Designing a minibinder against thioredoxin-dependent peroxiredoxin

The target was thioredoxin-dependent peroxiredoxin: MSVQSGNQQVKGKVQVGDKAPDFTLPSQDGKSVQLGTYLGKKNVVLYFYPRDNSPACTAEACAFRDSYEVFSDAGAAVIGINSGSVASHQQFASKNRLPFPLLSDENSAVRKLYGVPATLGLIPGRVTYIIDKKGVVRHIFSALLAAEKHIEEALKILEQLKHEEA

The starting binder, our first lead, was: NPLSKKEEFLIIDAIDFLELMRDVLRERKKKMGNDEESKKEFRELVRKLIEEFRRLMRERAENQ

All structures and binding effects described here were predicted by computation, not measured.

Step 1. The binder's first helix took two mutations, F to L at position 9 and L to P at position 20. F9 had rested on the target's E148, and L20 on its P50, R51 and I123. Predicted affinity fell. L9 kept its contact, but P20 lost P50, and proline probably strained the helix.

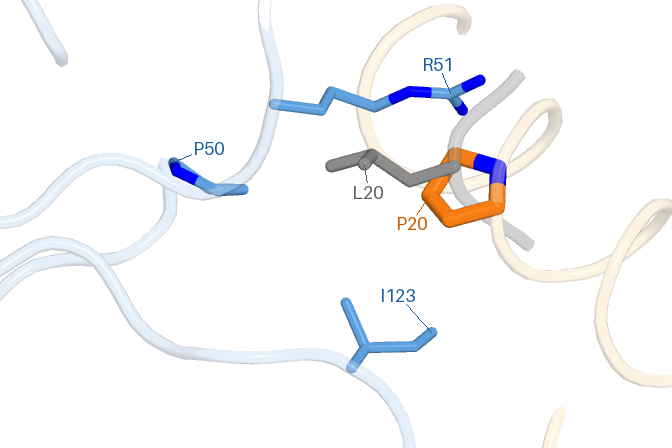
L to P at position 20, with the old side chain gray, the new one orange, and target P50, R51 and I123 blue. Dashes in these pictures mark polar contacts in a single prediction; the text counts only contacts that most of the models share.

Step 2. Next came D to G at position 13, E to F at 19 and L to F at 45. D13 had touched target L145 and hydrogen-bonded to the A146 backbone, E19 had paired with target R51, and L45 had touched target L122. The computed verdict was weaker binding. F45 added L120, but G13 and F19 gave up the polar bonds, a plausible cost.

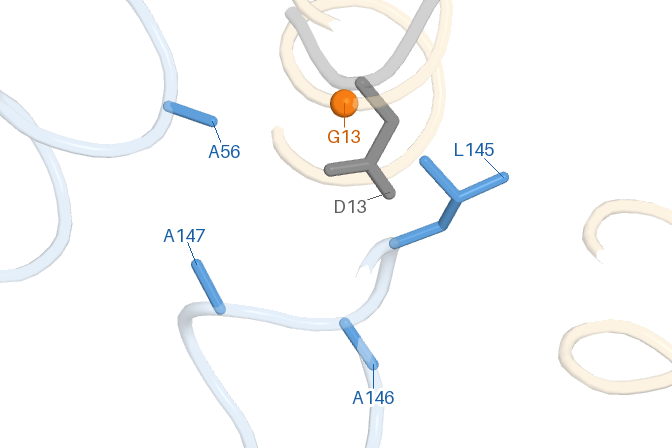
D to G at position 13, with target A56, L145, A146 and A147.

Step 3. We tried D to A at position 16 and, in the second helix, L to H at 56. D16 had hydrogen-bonded to target S54 and the A56 backbone and formed a salt bridge with R126; L56 had met target L145. This variant was predicted to bind far less tightly, with no reliable placement. Alanine cannot make those side-chain bonds, though histidine may also have suited the greasy L145 poorly.

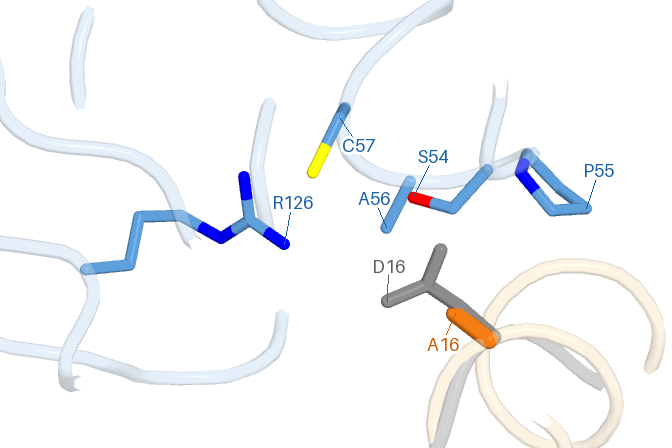
D to A at position 16, with target S54, P55, A56, C57 and R126.

Step 4. The mutations were R to K at position 28, which had grazed target L122, and L to Q at 45, which had packed against it. With both in place, modelled binding matched the current lead's. K28 lost touch and Q45 hardly reached L122, but binder L49 now met it, perhaps compensating.

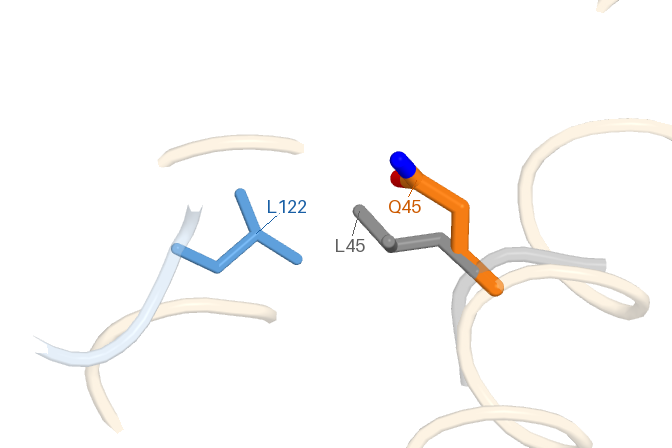
L to Q at position 45, with target L122.

Step 5. We changed F to Y at position 17 and R to Q at 28. F17 had lain against target I123, L144 and L145, while R28 skimmed L122. In our screen, the pair was predicted to strengthen binding, and it became the current lead. Y17 kept I123 and L144, binder M57 picked up L145, and Q28 remained marginal. Better shared packing may explain the gain.

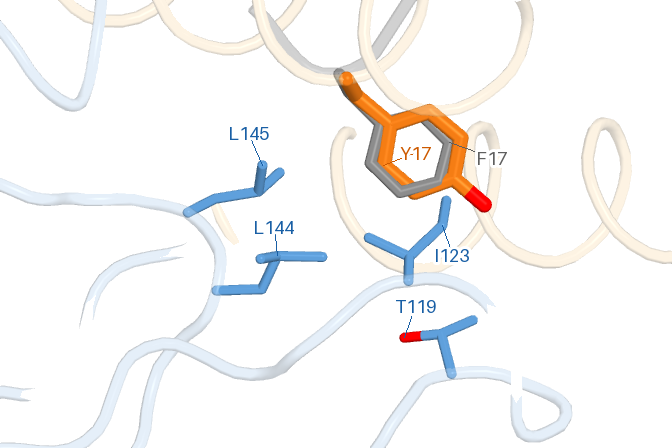
F to Y at position 17, with target T119, I123, L144 and L145.

Step 6. This step combined E to P at position 19, V to T at 24 and L to S at 56. The old residues had contacted target R51 and P55, L122 and I123, and L145, respectively. Expected affinity dropped sharply, and no dependable complex emerged. Proline may have distorted the helix, while threonine and serine brought hydroxyls to hydrophobic contacts.

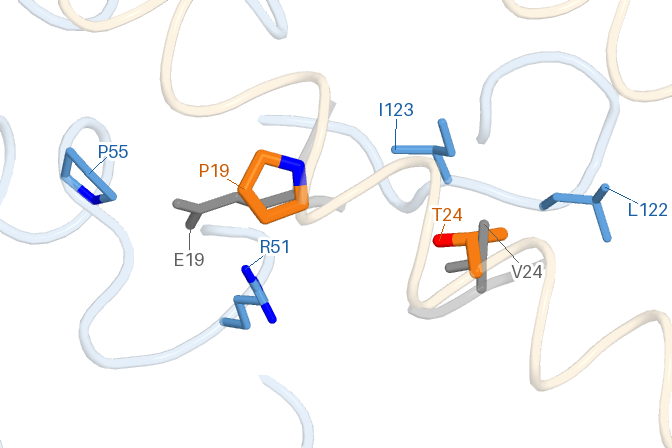
V to T at position 24 and E to P at 19, with target R51, P55, L122 and I123.

Step 7. We made D to N at position 13, E to A at 19 and L to I at 49, whose old residues had met target L145 and A146, R51 and P55, and L120, respectively. The prediction was essentially unchanged. N13 added hydrogen bonds to the A147 backbone and E148, I49 kept L120, and A19 lost contact. Gains and losses may have cancelled.

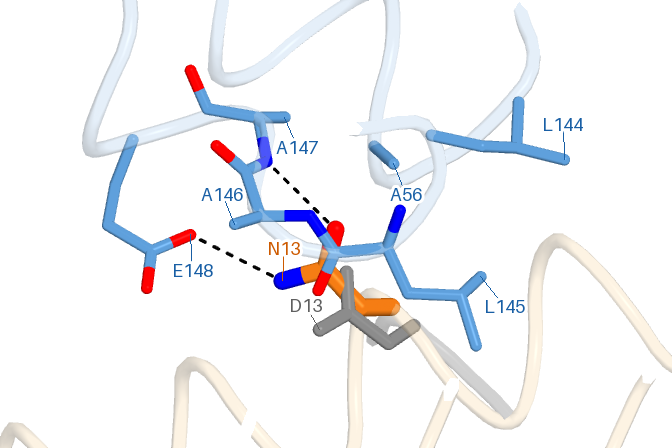
D to N at position 13, with target A56 and L144 through E148.

Step 8. Here we changed D to V at position 16 and D to E at 23. D16 had bonded to target S54, A56 and R126, and D23 to target R51. The variant was computed to bind far more weakly and could not be placed with confidence. Since glutamate preserved the charge at 23, valine was the likelier cause.

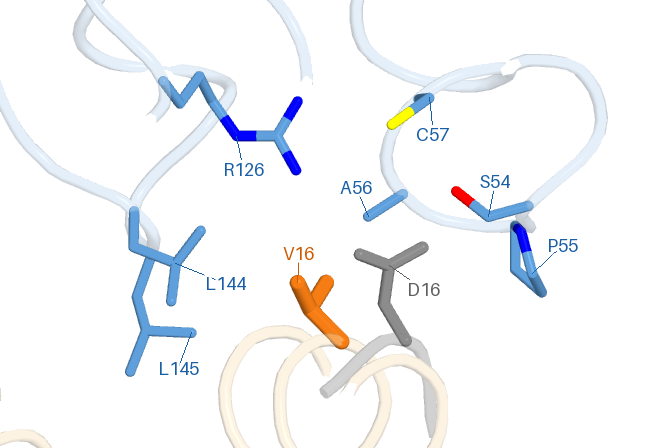
D to V at position 16, with target S54 through C57, R126, L144 and L145.

Step 9. Next were V to H at position 24, which had touched target L122 and I123, and L to F at 56, which had touched target L145. With these, predicted binding was weaker than the current lead's. H24 traded I123 for P124, and F56 added T119 and L144, but binder M57 and R60 stopped packing on L145. The rings may have crowded their neighbors.

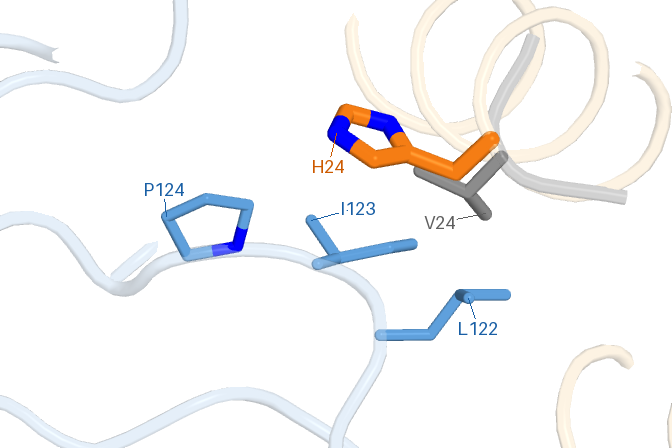
V to H at position 24, with target L122, I123 and P124.

Step 10. We combined I to A at position 15, V to A at 24 and K to R at 48. I15 had brushed target P55, V24 had sat against L122 and I123, and K48 had brushed L120. The screen predicted stronger binding, and all three were carried forward. A15 stayed peripheral and A24 kept only L122, while R48 settled onto L120 and binder Q28 onto L122. The smaller A24 perhaps allowed a closer fit.

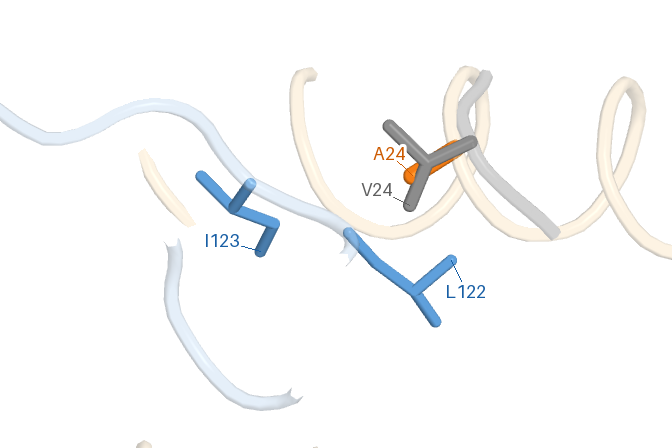
V to A at position 24, with target L122 and I123.

Step 11. The mutations were Y to D at position 17 and R to Q at 60. Y17 had covered target I123 and L144; R60 had touched target A146 and paired with E148. Modelled affinity fell steeply, leaving no trustworthy structure. A charge facing hydrophobic residues and a missing salt bridge could both have contributed.

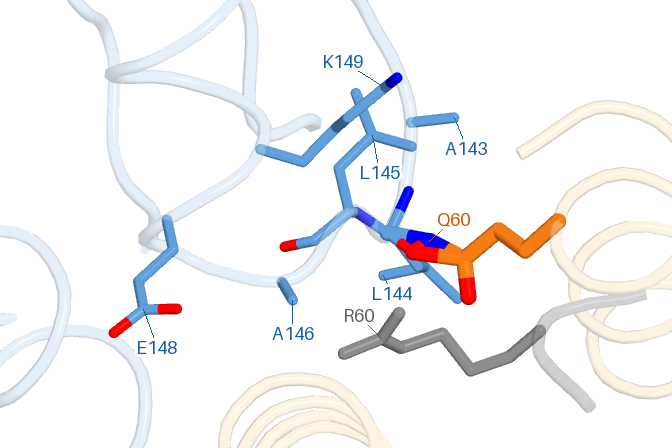
R to Q at position 60, with target A143 through A146, E148 and K149.

Step 12. We tried D to L at position 16, E to M at 19 and M to I at 57. D16 had bonded to target S54, A56 and R126, E19 by now only grazed S54 and P55, and M57 had met L145. The computed call was weaker binding. M19 reached R51 and S54, but L16 merely leaned on A56 and I57 scarcely met L145. The lost polar bonds probably outweighed the new packing.

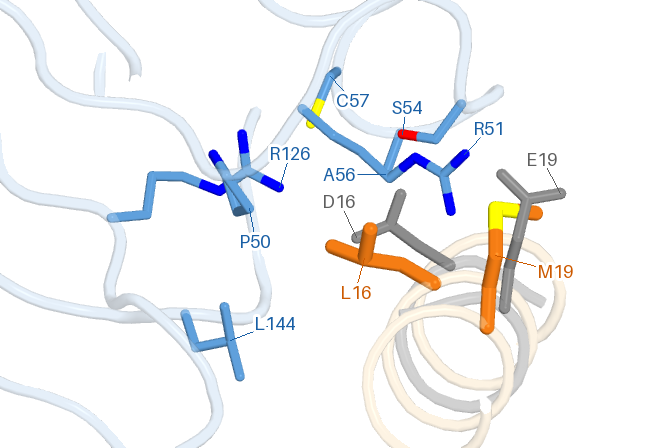
D to L at position 16 and E to M at 19, with target residues including R51, S54, A56 and R126.

Step 13. This step paired D to S at position 16 with R to Q at 60, where the old residues had formed salt bridges to target R126 and E148. The variant was predicted to bind far less tightly. S16 still hydrogen-bonded to the A56 backbone and Q60 touched L145 and A146, suggesting that such contacts could not replace the charge pairs.

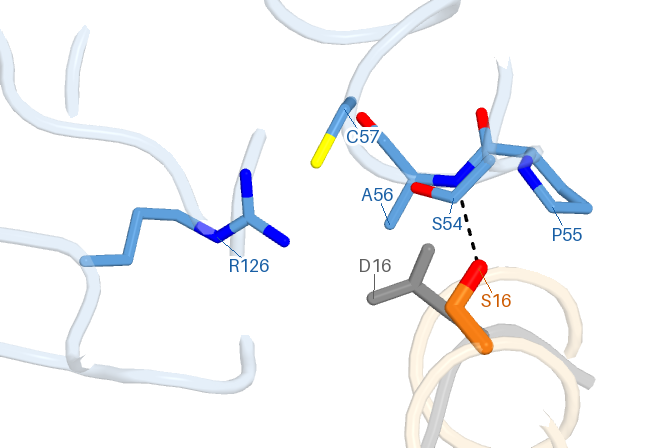
D to S at position 16, with target S54 through C57 and R126.

Step 14. We changed I to F at position 12, which had rested on target P55 and A56, and R to H at 60, the partner of target E148. With both, expected binding was much weaker. F12 kept its contacts, but H60 made no salt bridge and binder D13 now sat near E148. Unrelieved repulsion between those acids may have hurt.

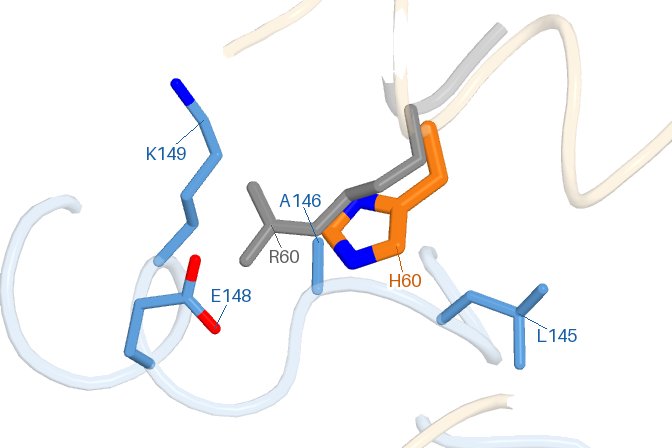
R to H at position 60, with target L145, A146, E148 and K149.

Step 15. Next came R to W at position 48 and L to Y at 56, which had packed against target L120 and L145, respectively. The screen predicted a large loss of binding and gave no convincing arrangement. The bulky rings may not have fitted.

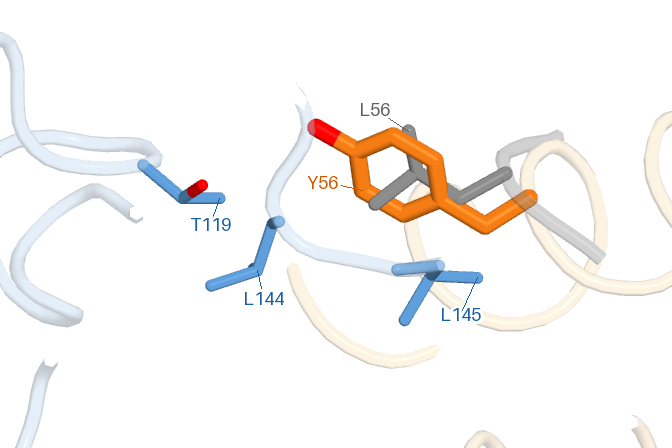
L to Y at position 56, laid onto the earlier design's pose, with target T119, L144 and L145.

Step 16. We made R to N at position 48 and E to D at 52, which had lain on target L120 and T119, respectively. Predicted affinity fell a long way. Both shorter side chains hardly reached their partners, so length apparently mattered here.

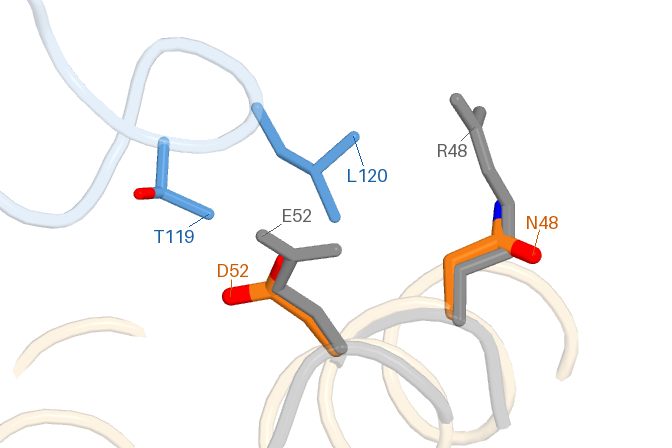
R to N at position 48 and E to D at 52, with target T119 and L120.

Step 17. We combined D to N at position 13 with E to R at 19. D13 had engaged target L145 and A146, and E19 had skimmed S54 and P55. The computed verdict was about level with the current lead. N13 again added bonds to A147 and E148, and R19 met P55, but binder A24 and Q28 left L122, possibly offsetting this.

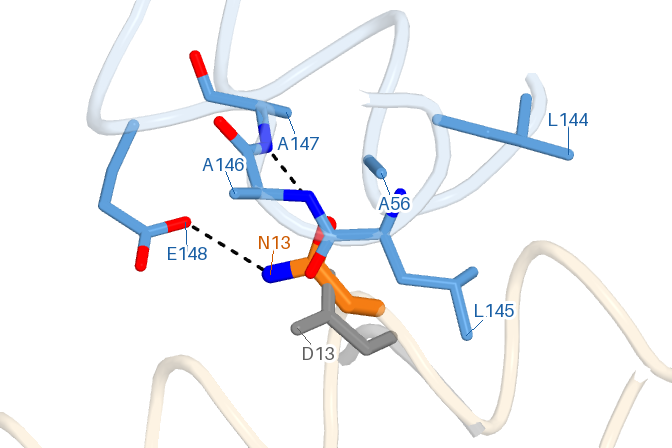
D to N at position 13, with target A56 and L144 through E148.

Step 18. The mutations were I to T at position 12, which had touched target P55 and A56, and E to F at 19, which had grazed S54 and P55. This variant was predicted to bind more tightly and became the current lead. T12 kept its contacts, while F19 spread over R51, S54 and P55, and binder D23 added packing on R51. The ring plausibly helped, although it had found no steady contact among the different mutations of step 2.

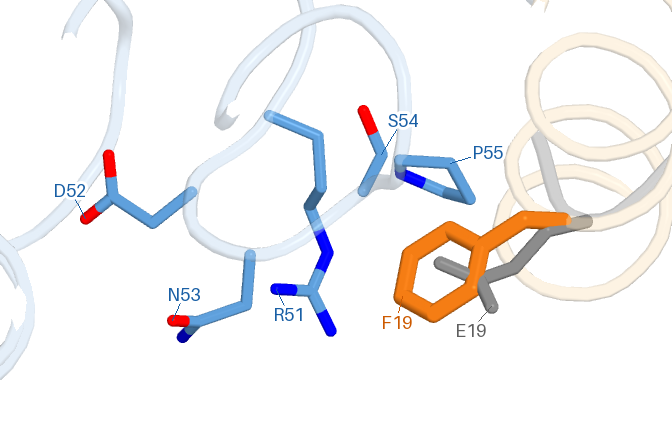
E to F at position 19, with target R51 through P55.

Step 19. We changed D to V at position 13 and D to L at 16. D13 had bonded to the target's A146 backbone, and D16 to its S54, A56 and R126. With both replaced, modelled binding was far weaker, and the binder's position was uncertain. Neither hydrocarbon side chain could supply those bonds, the likely reason.

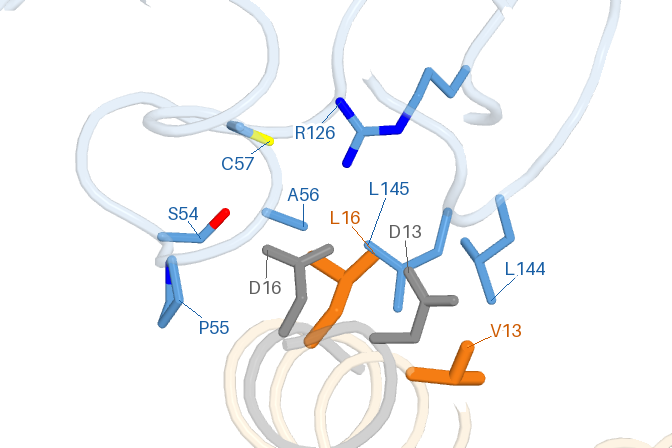
D to L at position 16 and D to V at 13, with target S54 through C57, R126, L144 and L145.

The best design came from step 18 and carried T12, A15, Y17, F19, A24, Q28 and R48. It had a confidently modelled interface and was predicted to bind far better than the start: NPLSKKEEFLITDAADYLFLMRDALREQKKKMGNDEESKKEFRELVRRLIEEFRRLMRERAENQ

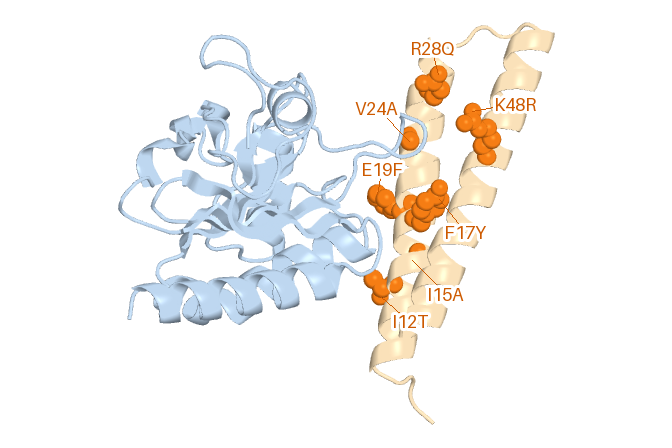
The final complex, with the target pale blue, the binder pale orange, and side chains differing from the start as orange spheres.

What did this target want? Mutations always came in groups, so individual roles remain inferences. The predictions favored binder D16 against target S54, A56 and R126, and R60 against target E148; every variant replacing either fared worse. They retained D23 beside target R51, and accepted aspartate or asparagine at 13 for the A146 backbone.

Around those polar anchors, they favored fitted packing: Y17 on target I123 and L144, F19 and L20 around R51, a small A24 on L122, long R48 and E52 on L120 and T119, and L56 and M57 on L145. They argued against proline within the first helix, charge at 17, shortening 48 and 52 together, and rings or polar side chains at 56.